The site on this target, a proteinase inhibitor I42 chagasin domain-containing protein, poses a mixed chemical problem. Its loops present nonpolar side chains that a binder can shield from water, alongside backbone groups that need hydrogen-bond partners once they are covered. The binder here is a nanobody, and residues are numbered sequentially along each chain. Nothing is measured in a lab: the structures are predicted, and each outcome is a computed judgement of the interface.

Target sequence: MDGERAVDLAAISTEFVKVTVVAKAGGQQVQLAIPPQFAFLLTDTSPVEDDWLVGEWLAPHGRILIGPNGGVTTLEAGEYRLWIKFLGGSETPVYRTGTITVY

Starting nanobody: EVQLVESGGGLVQPGGSLTLSCAASGSIGKRYALAWYRQAPGKKRELVAGISNDGIIDYMDSVKGRFTISRDNAKNSVYLQMNSLRAEDTAVYYCAASEIGHKGGEYWGQGTLVTVSS

Folding the sequences together gives this model.
Amino acid sequence: MDGERAVDLAAISTEFVKVTVVAKAGGQQVQLAIPPQFAFLLTDTSPVEDDWLVGEWLAPHGRILIGPNGGVTTLEAGEYRLWIKFLGGSETPVYRTGTITVY
Amino acid sequence: EVQLVESGGGLVQPGGSLTLSCAASGSIGKRYALAWYRQAPGKKRELVAGISNDGIIDYMDSVKGRFTISRDNAKNSVYLQMNSLRAEDTAVYYCAASEIGHKGGEYWGQGTLVTVSS
């Protein structure tokens, strides 16, 4: 994880939201079979099961297409906390990676 | 949306083998990553093996060399060949599918019980 980032997204745009994920074994970046999942929350509460959306890997990024006309979902205007989870070995890390402002 | 039905579980002695199958109600080709998970009583559900839509395969460390995941997109099926079974492999095994770019997380089967016991 590159830590928290701020992202601005116009509500009418359809574009990938990306998070850089560096998973390493022996100093080498590894590929993961199970796609990452993302959550976009208007509050500081933790995501629940129905909040998760399936993204995809395009190394070194987990990414998810957001917006009208083909996005996984469309977000109303607001300030969202961005969360990602993915399987890392026997653990399922869940990170709050930053914020996204939809205007 | 896809429905998943597992089969092939049962009772087996240590050192034995089983093949688990998972039949999907629709095409599982380019849109789905597929996985087998397991859950022993009182334990967290854990990923056993995964196979991505483009063929990347993961195994948990304790099953590497003993288990093989495969998919047959023409038959809309995913398999788990389990060899050299151990008592610690006893669990309910679940098939799961993640539709790339979809809402609502993963789709899950109802599970099939594998018991490894003398």

At the start, the binder's framework residues Tyr37 and Leu47 lie against target Leu87, with Leu47 also meeting target Ile34. CDR2 contacts target Gln31 and Ala33, while binder Ala33, Ser98 and Ile100 gather around target Pro35. Further along, CDR3 pairs its backbone with that of target Trp52 and Val54. Each trial edits the parent, meaning the best design so far, and is ranked against it.

Trial 1, G101V in CDR3, ranks far worse than the parent. Binder Gly101 makes a backbone hydrogen bond with target Val54, and with valine there the complex has no reliable predicted arrangement. Glycine allows a close approach and unusual backbone angles, and a branched side chain may interfere with either. Gly101 stays.

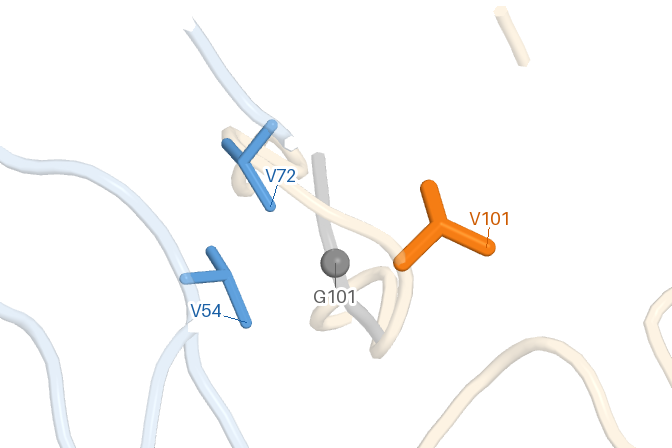
G101V laid onto the parent's pose, with the old side chain in gray, the new one in orange and target Val54 and Val72 in blue. Throughout, dashed lines are the polar contacts of just the one model drawn; the text goes by what most predictions agree on, which may be fewer bonds.

In trial 2, the CDR2 edit D58L ranks lower. Binder Asp58 hydrogen-bonds to the backbone of target Ala33, which a leucine side chain cannot do. The variant is not placed with confidence, so the loss of that polar link is a likely but inferred cause. The aspartate is retained.

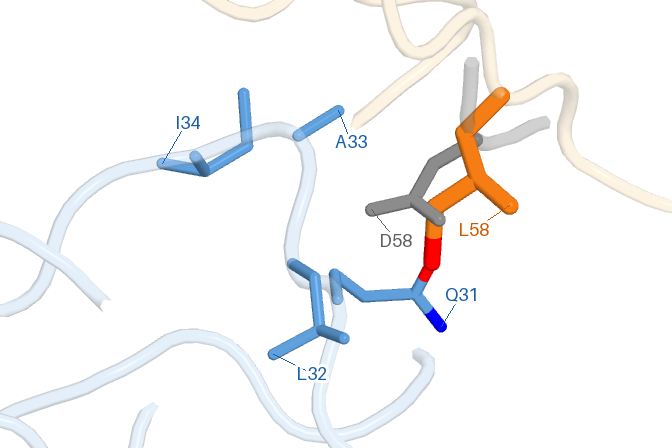
D58L with target Gln31, Leu32, Ala33 and Ile34.

Trial 3 makes S52D, also in CDR2, and the ranking holds about level. Aspartate rests against target Ala33 as serine does. Nearby, binder Asp58 gains contact with target Gln31 and a hydrogen bond to the backbone of target Leu32, while binder Ile56 loses Gln31. The rearrangement brings no net benefit, and the edit is not kept.

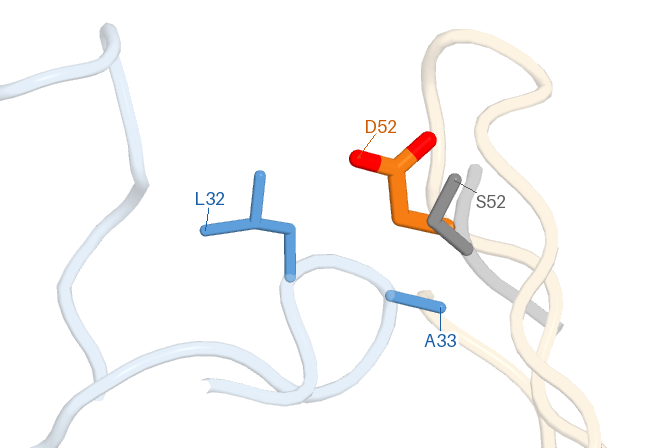
S52D beside target Leu32 and Ala33.

With G50A in CDR2, trial 4 ranks about the same as the parent. Binder Gly50 only grazes target Ala33 and Ile34, whereas the added methyl group settles against Ile34. Binder Leu47 and Asp58 take over contact with target Gln31 from Ile56, and Asp58 adds a hydrogen bond to the target's Leu32 backbone. There seems to be room for a methyl group but little reward for it, and the parent stands.

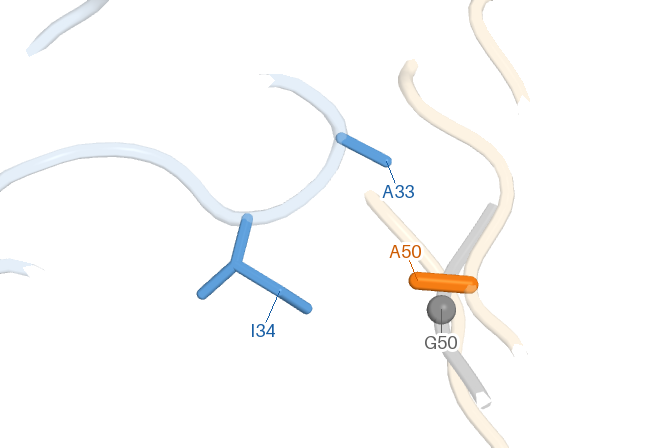
G50A next to target Ala33 and Ile34.

Trial 5 combines H102I and K103I in CDR3 and ranks far lower. In the parent, binder His102 pairs its backbone with target Val54, and binder Lys103 lies against target Leu53. The variant yields no trustworthy pose. Adjacent branched, nonpolar residues may distort this stretch of the loop, but the effect cannot be assigned to either edit alone. Both are dropped.

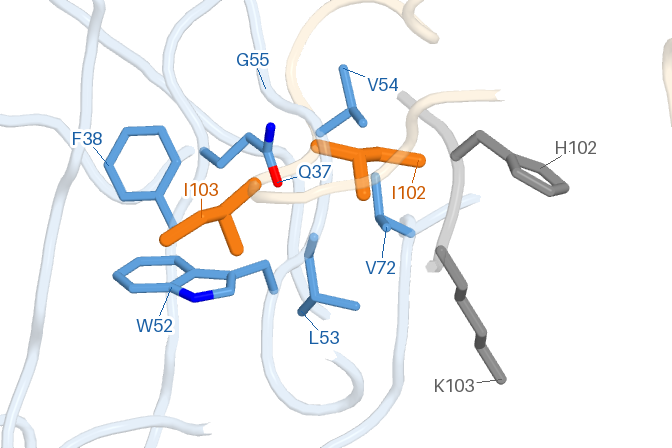
H102I and K103I laid onto the parent's pose, with target residues including Trp52, Leu53, Val54 and Val72.

Trial 6, G104N in CDR3, ranks better. Binder Gly104 has a backbone hydrogen bond with target Trp52, while the asparagine in this model only brushes target Glu49, Asp50 and Trp52. Elsewhere, binder Glu106 gains a hydrogen bond to target Gln37, and binder Leu47 loses contact with target Leu87. The contacts at position 104 do not explain the gain, which may come from a shift in how the loop sits. This variant becomes the parent.

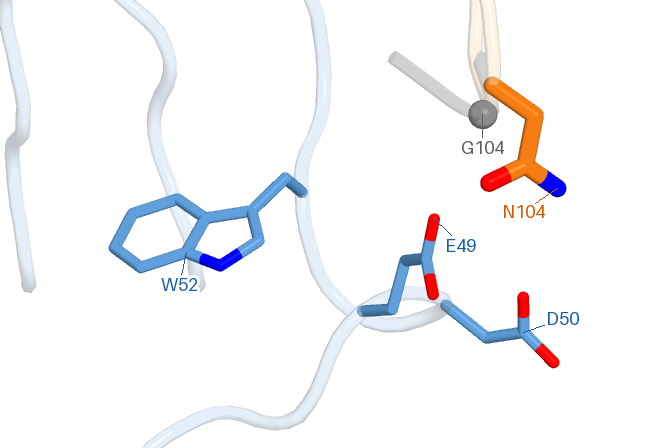
G104N with target Glu49, Asp50 and Trp52.

In trial 7, G50E ranks far below the new parent. Binder Gly50 sits just within reach of target Ala33 and Ile34, and the glutamate variant cannot be positioned reliably. Since alanine is tolerated here, the likely difficulty is a longer side chain in a tight space, perhaps compounded by burying a charge against nonpolar residues. The edit is discarded.

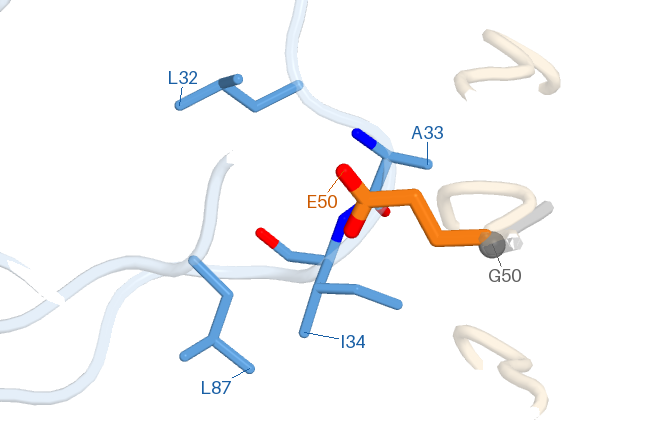
G50E laid onto the parent's pose, near target Leu32, Ala33, Ile34 and Leu87.

The ranking is essentially unchanged by I56V in trial 8. This CDR2 residue leans on target Gln31 as either isoleucine or valine, so the extra carbon of isoleucine appears to contribute little. With nothing gained, the parent keeps Ile56.

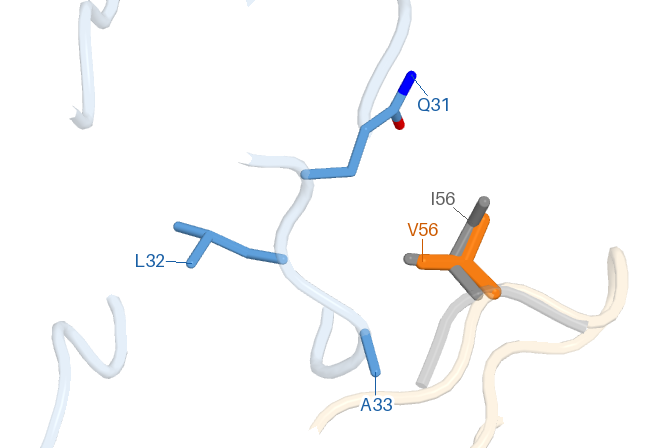
I56V with target Gln31, Leu32 and Ala33.

Trial 9 introduces G105R in CDR3 and ranks worse. In the current parent, binder Gly105 has only a glancing contact with target Val54, and arginine makes no more of it. The losses lie earlier in the loop: binder Gly101 and His102 give up their backbone hydrogen bonds with Val54, and binder Lys103 leaves target Leu53. The large side chain seems to pull its neighbours out of alignment, and Gly105 remains.

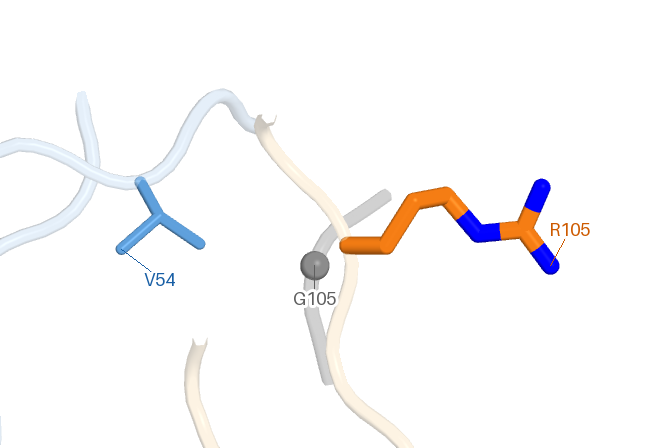
G105R beside target Val54.

Trial 10, I51Y in CDR2, ranks level with the parent. Both residues make only marginal contact with target Ala33, although binder Leu47 regains target Leu87 in the variant. The side chain probably points away from the interface, which would explain why an aromatic ring matters so little. The edit is not carried forward.

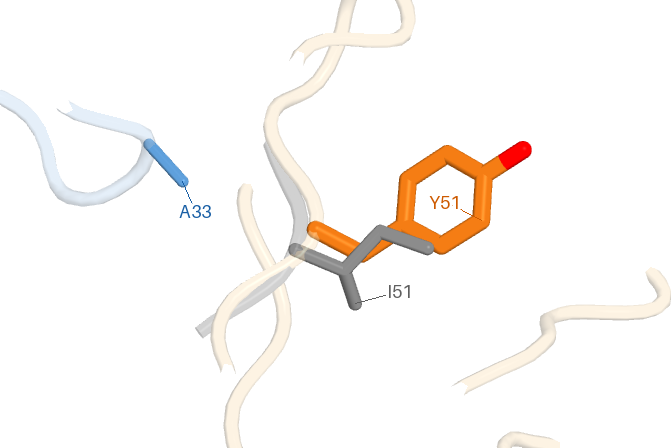
I51Y near target Ala33.

S52V, in trial 11, leaves the ranking about where it is. Valine touches target Ala33 more lightly than serine does. Binder Leu47 picks up target Gln31 and Leu87, binder Tyr37 loses Leu87, and binder Ile56 moves from target Gln31 to Leu32. As with aspartate, a compact replacement reshuffles nearby contacts without a clear advantage. Ser52 is kept.

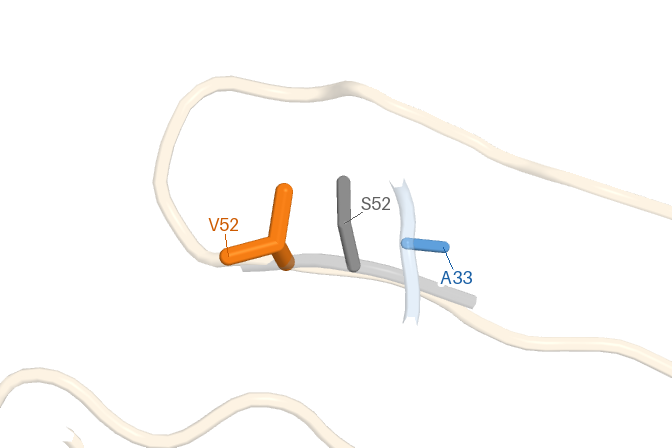
S52V beside target Ala33.

At the same position, S52F ranks far worse in trial 12. Serine fits against target Ala33, but no dependable pose emerges with phenylalanine. Serine, aspartate and valine differ in polarity and all rank similarly, so size is the more plausible limit: the ring may hold CDR2 away from the target. The parent is unchanged.

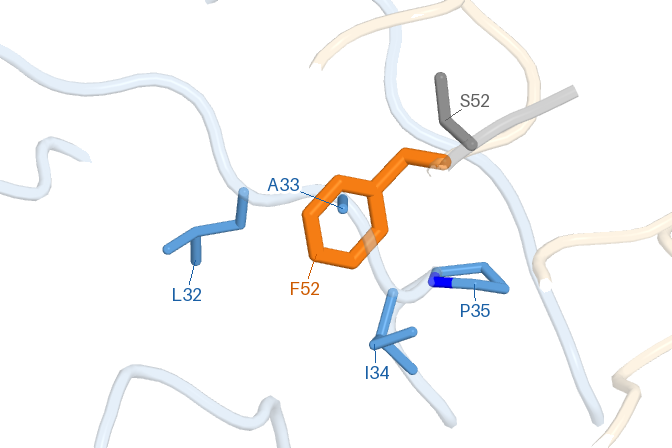
S52F laid onto the parent's pose, with target Leu32, Ala33, Ile34 and Pro35.

Trial 13 makes G50L and ranks much lower. The light contact of binder Gly50 with target Ala33 and Ile34 gives way to an uncertain placement. Leucine is uncharged and chemically suited to those neighbours, yet it fares like glutamate. Together with the neutral alanine result, this suggests that only a very small residue fits. Gly50 stays.

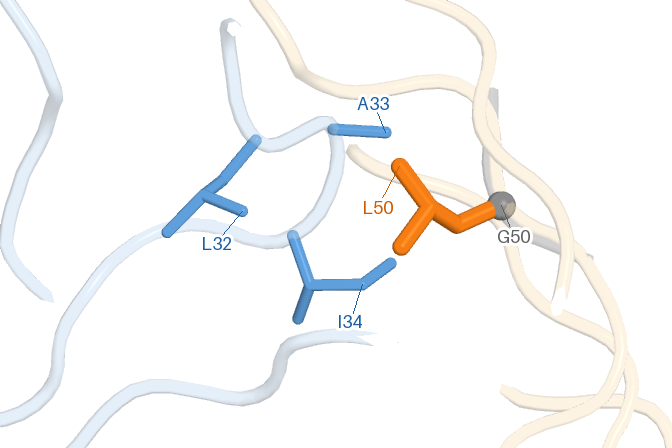
G50L laid onto the parent's pose, by target Leu32, Ala33 and Ile34.

With G101T, trial 14 ranks far below the parent. The backbone hydrogen bond from binder Gly101 to target Val54 cannot be assessed in the variant, whose pose is unreliable. Threonine is shaped like valine but carries a hydroxyl, so their shared outcome points to bulk or backbone restriction more than polarity. The edit is set aside.

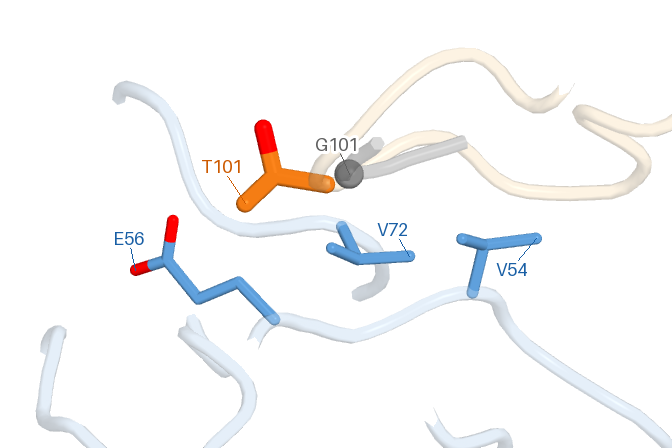
G101T with target Val54, Glu56 and Val72.

In trial 15, H102K ranks higher. Lysine preserves the backbone hydrogen bond that histidine makes with target Val54, and binder Leu47 regains contact with target Leu87. No new contact of the lysine side chain accounts for the gain, though its flexibility may help the loop settle. Lys102 joins Asn104 in the parent.

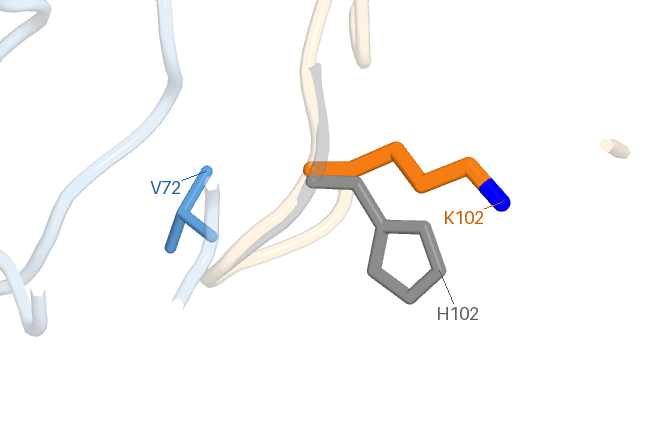
H102K near target Val72.

Trial 16 pairs S98W with K103R in CDR3, and the variant ranks better. Binder Ser98 meets only target Pro35, whereas tryptophan spreads across target Ile34, Pro35 and Leu87. Arginine keeps the lysine's contact with target Leu53 and adds hydrogen bonds to target Thr73 and the backbone of target Asp50. Binder Glu106 loses its packing against target Gln37. A broad ring suits the nonpolar patch and a guanidinium group can serve several acceptors, so either edit could contribute, but neither is tested alone. Both are carried forward.

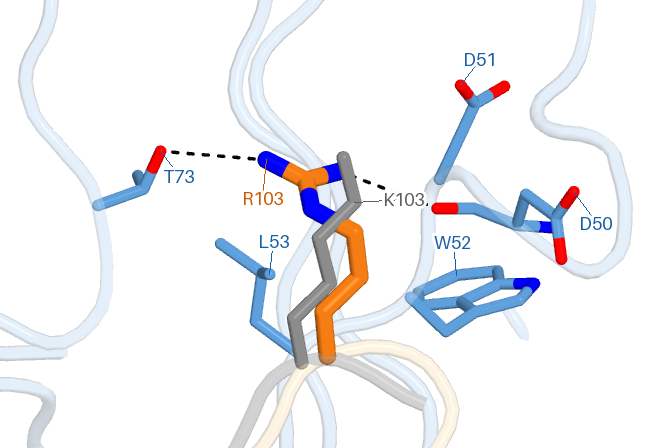
K103R with target Asp50, Asp51, Trp52, Leu53 and Thr73.

The best design overall carries S98W, H102K, K103R and G104N. It ranks far better than the start, and its interface is predicted with moderate confidence.

Final nanobody: EVQLVESGGGLVQPGGSLTLSCAASGSIGKRYALAWYRQAPGKKRELVAGISNDGIIDYMDSVKGRFTISRDNAKNSVYLQMNSLRAEDTAVYYCAAWEIGKRNGEYWGQGTLVTVSS

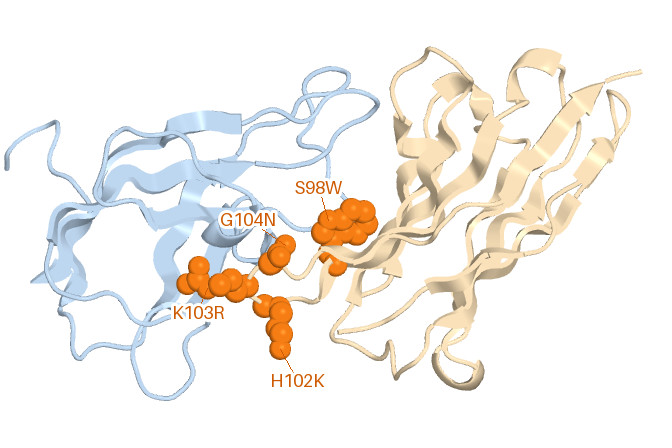
The whole final complex, with the target in pale blue, the binder in pale orange and the side chains that differ from the start as orange spheres.

The predictions favor a binder that covers the target's nonpolar patch at Ile34, Pro35 and Leu87 while pairing with the backbone of target Trp52 and Val54. In the best design, binder Trp98 spans the patch, supported by binder Ala35, Tyr37 and Leu47 on Ile34, and by binder Ala33 and Ile100 on Pro35. Along CDR3, the favored pattern is glycine at 101, lysine at 102, a long hydrogen-bond donor at 103 and asparagine at 104, with the evidence for Arg103 tied to that for Trp98. In the final model, binder Asn104 hydrogen-bonds to target Asp50 and pairs its backbone with target Trp52.

In CDR2, the predictions favor an acceptor such as Asp58 facing the target's Ala33 backbone, glycine or alanine at binder position 50, and a compact residue at 52. Binder positions 51 and 56 tolerate the replacements tried. The changes to avoid on the binder are bulk at 50 or 52, leucine at 58, branched residues at 101, paired isoleucines at 102 and 103, and arginine at 105, all of which appear to compromise a close fit to the target's backbone.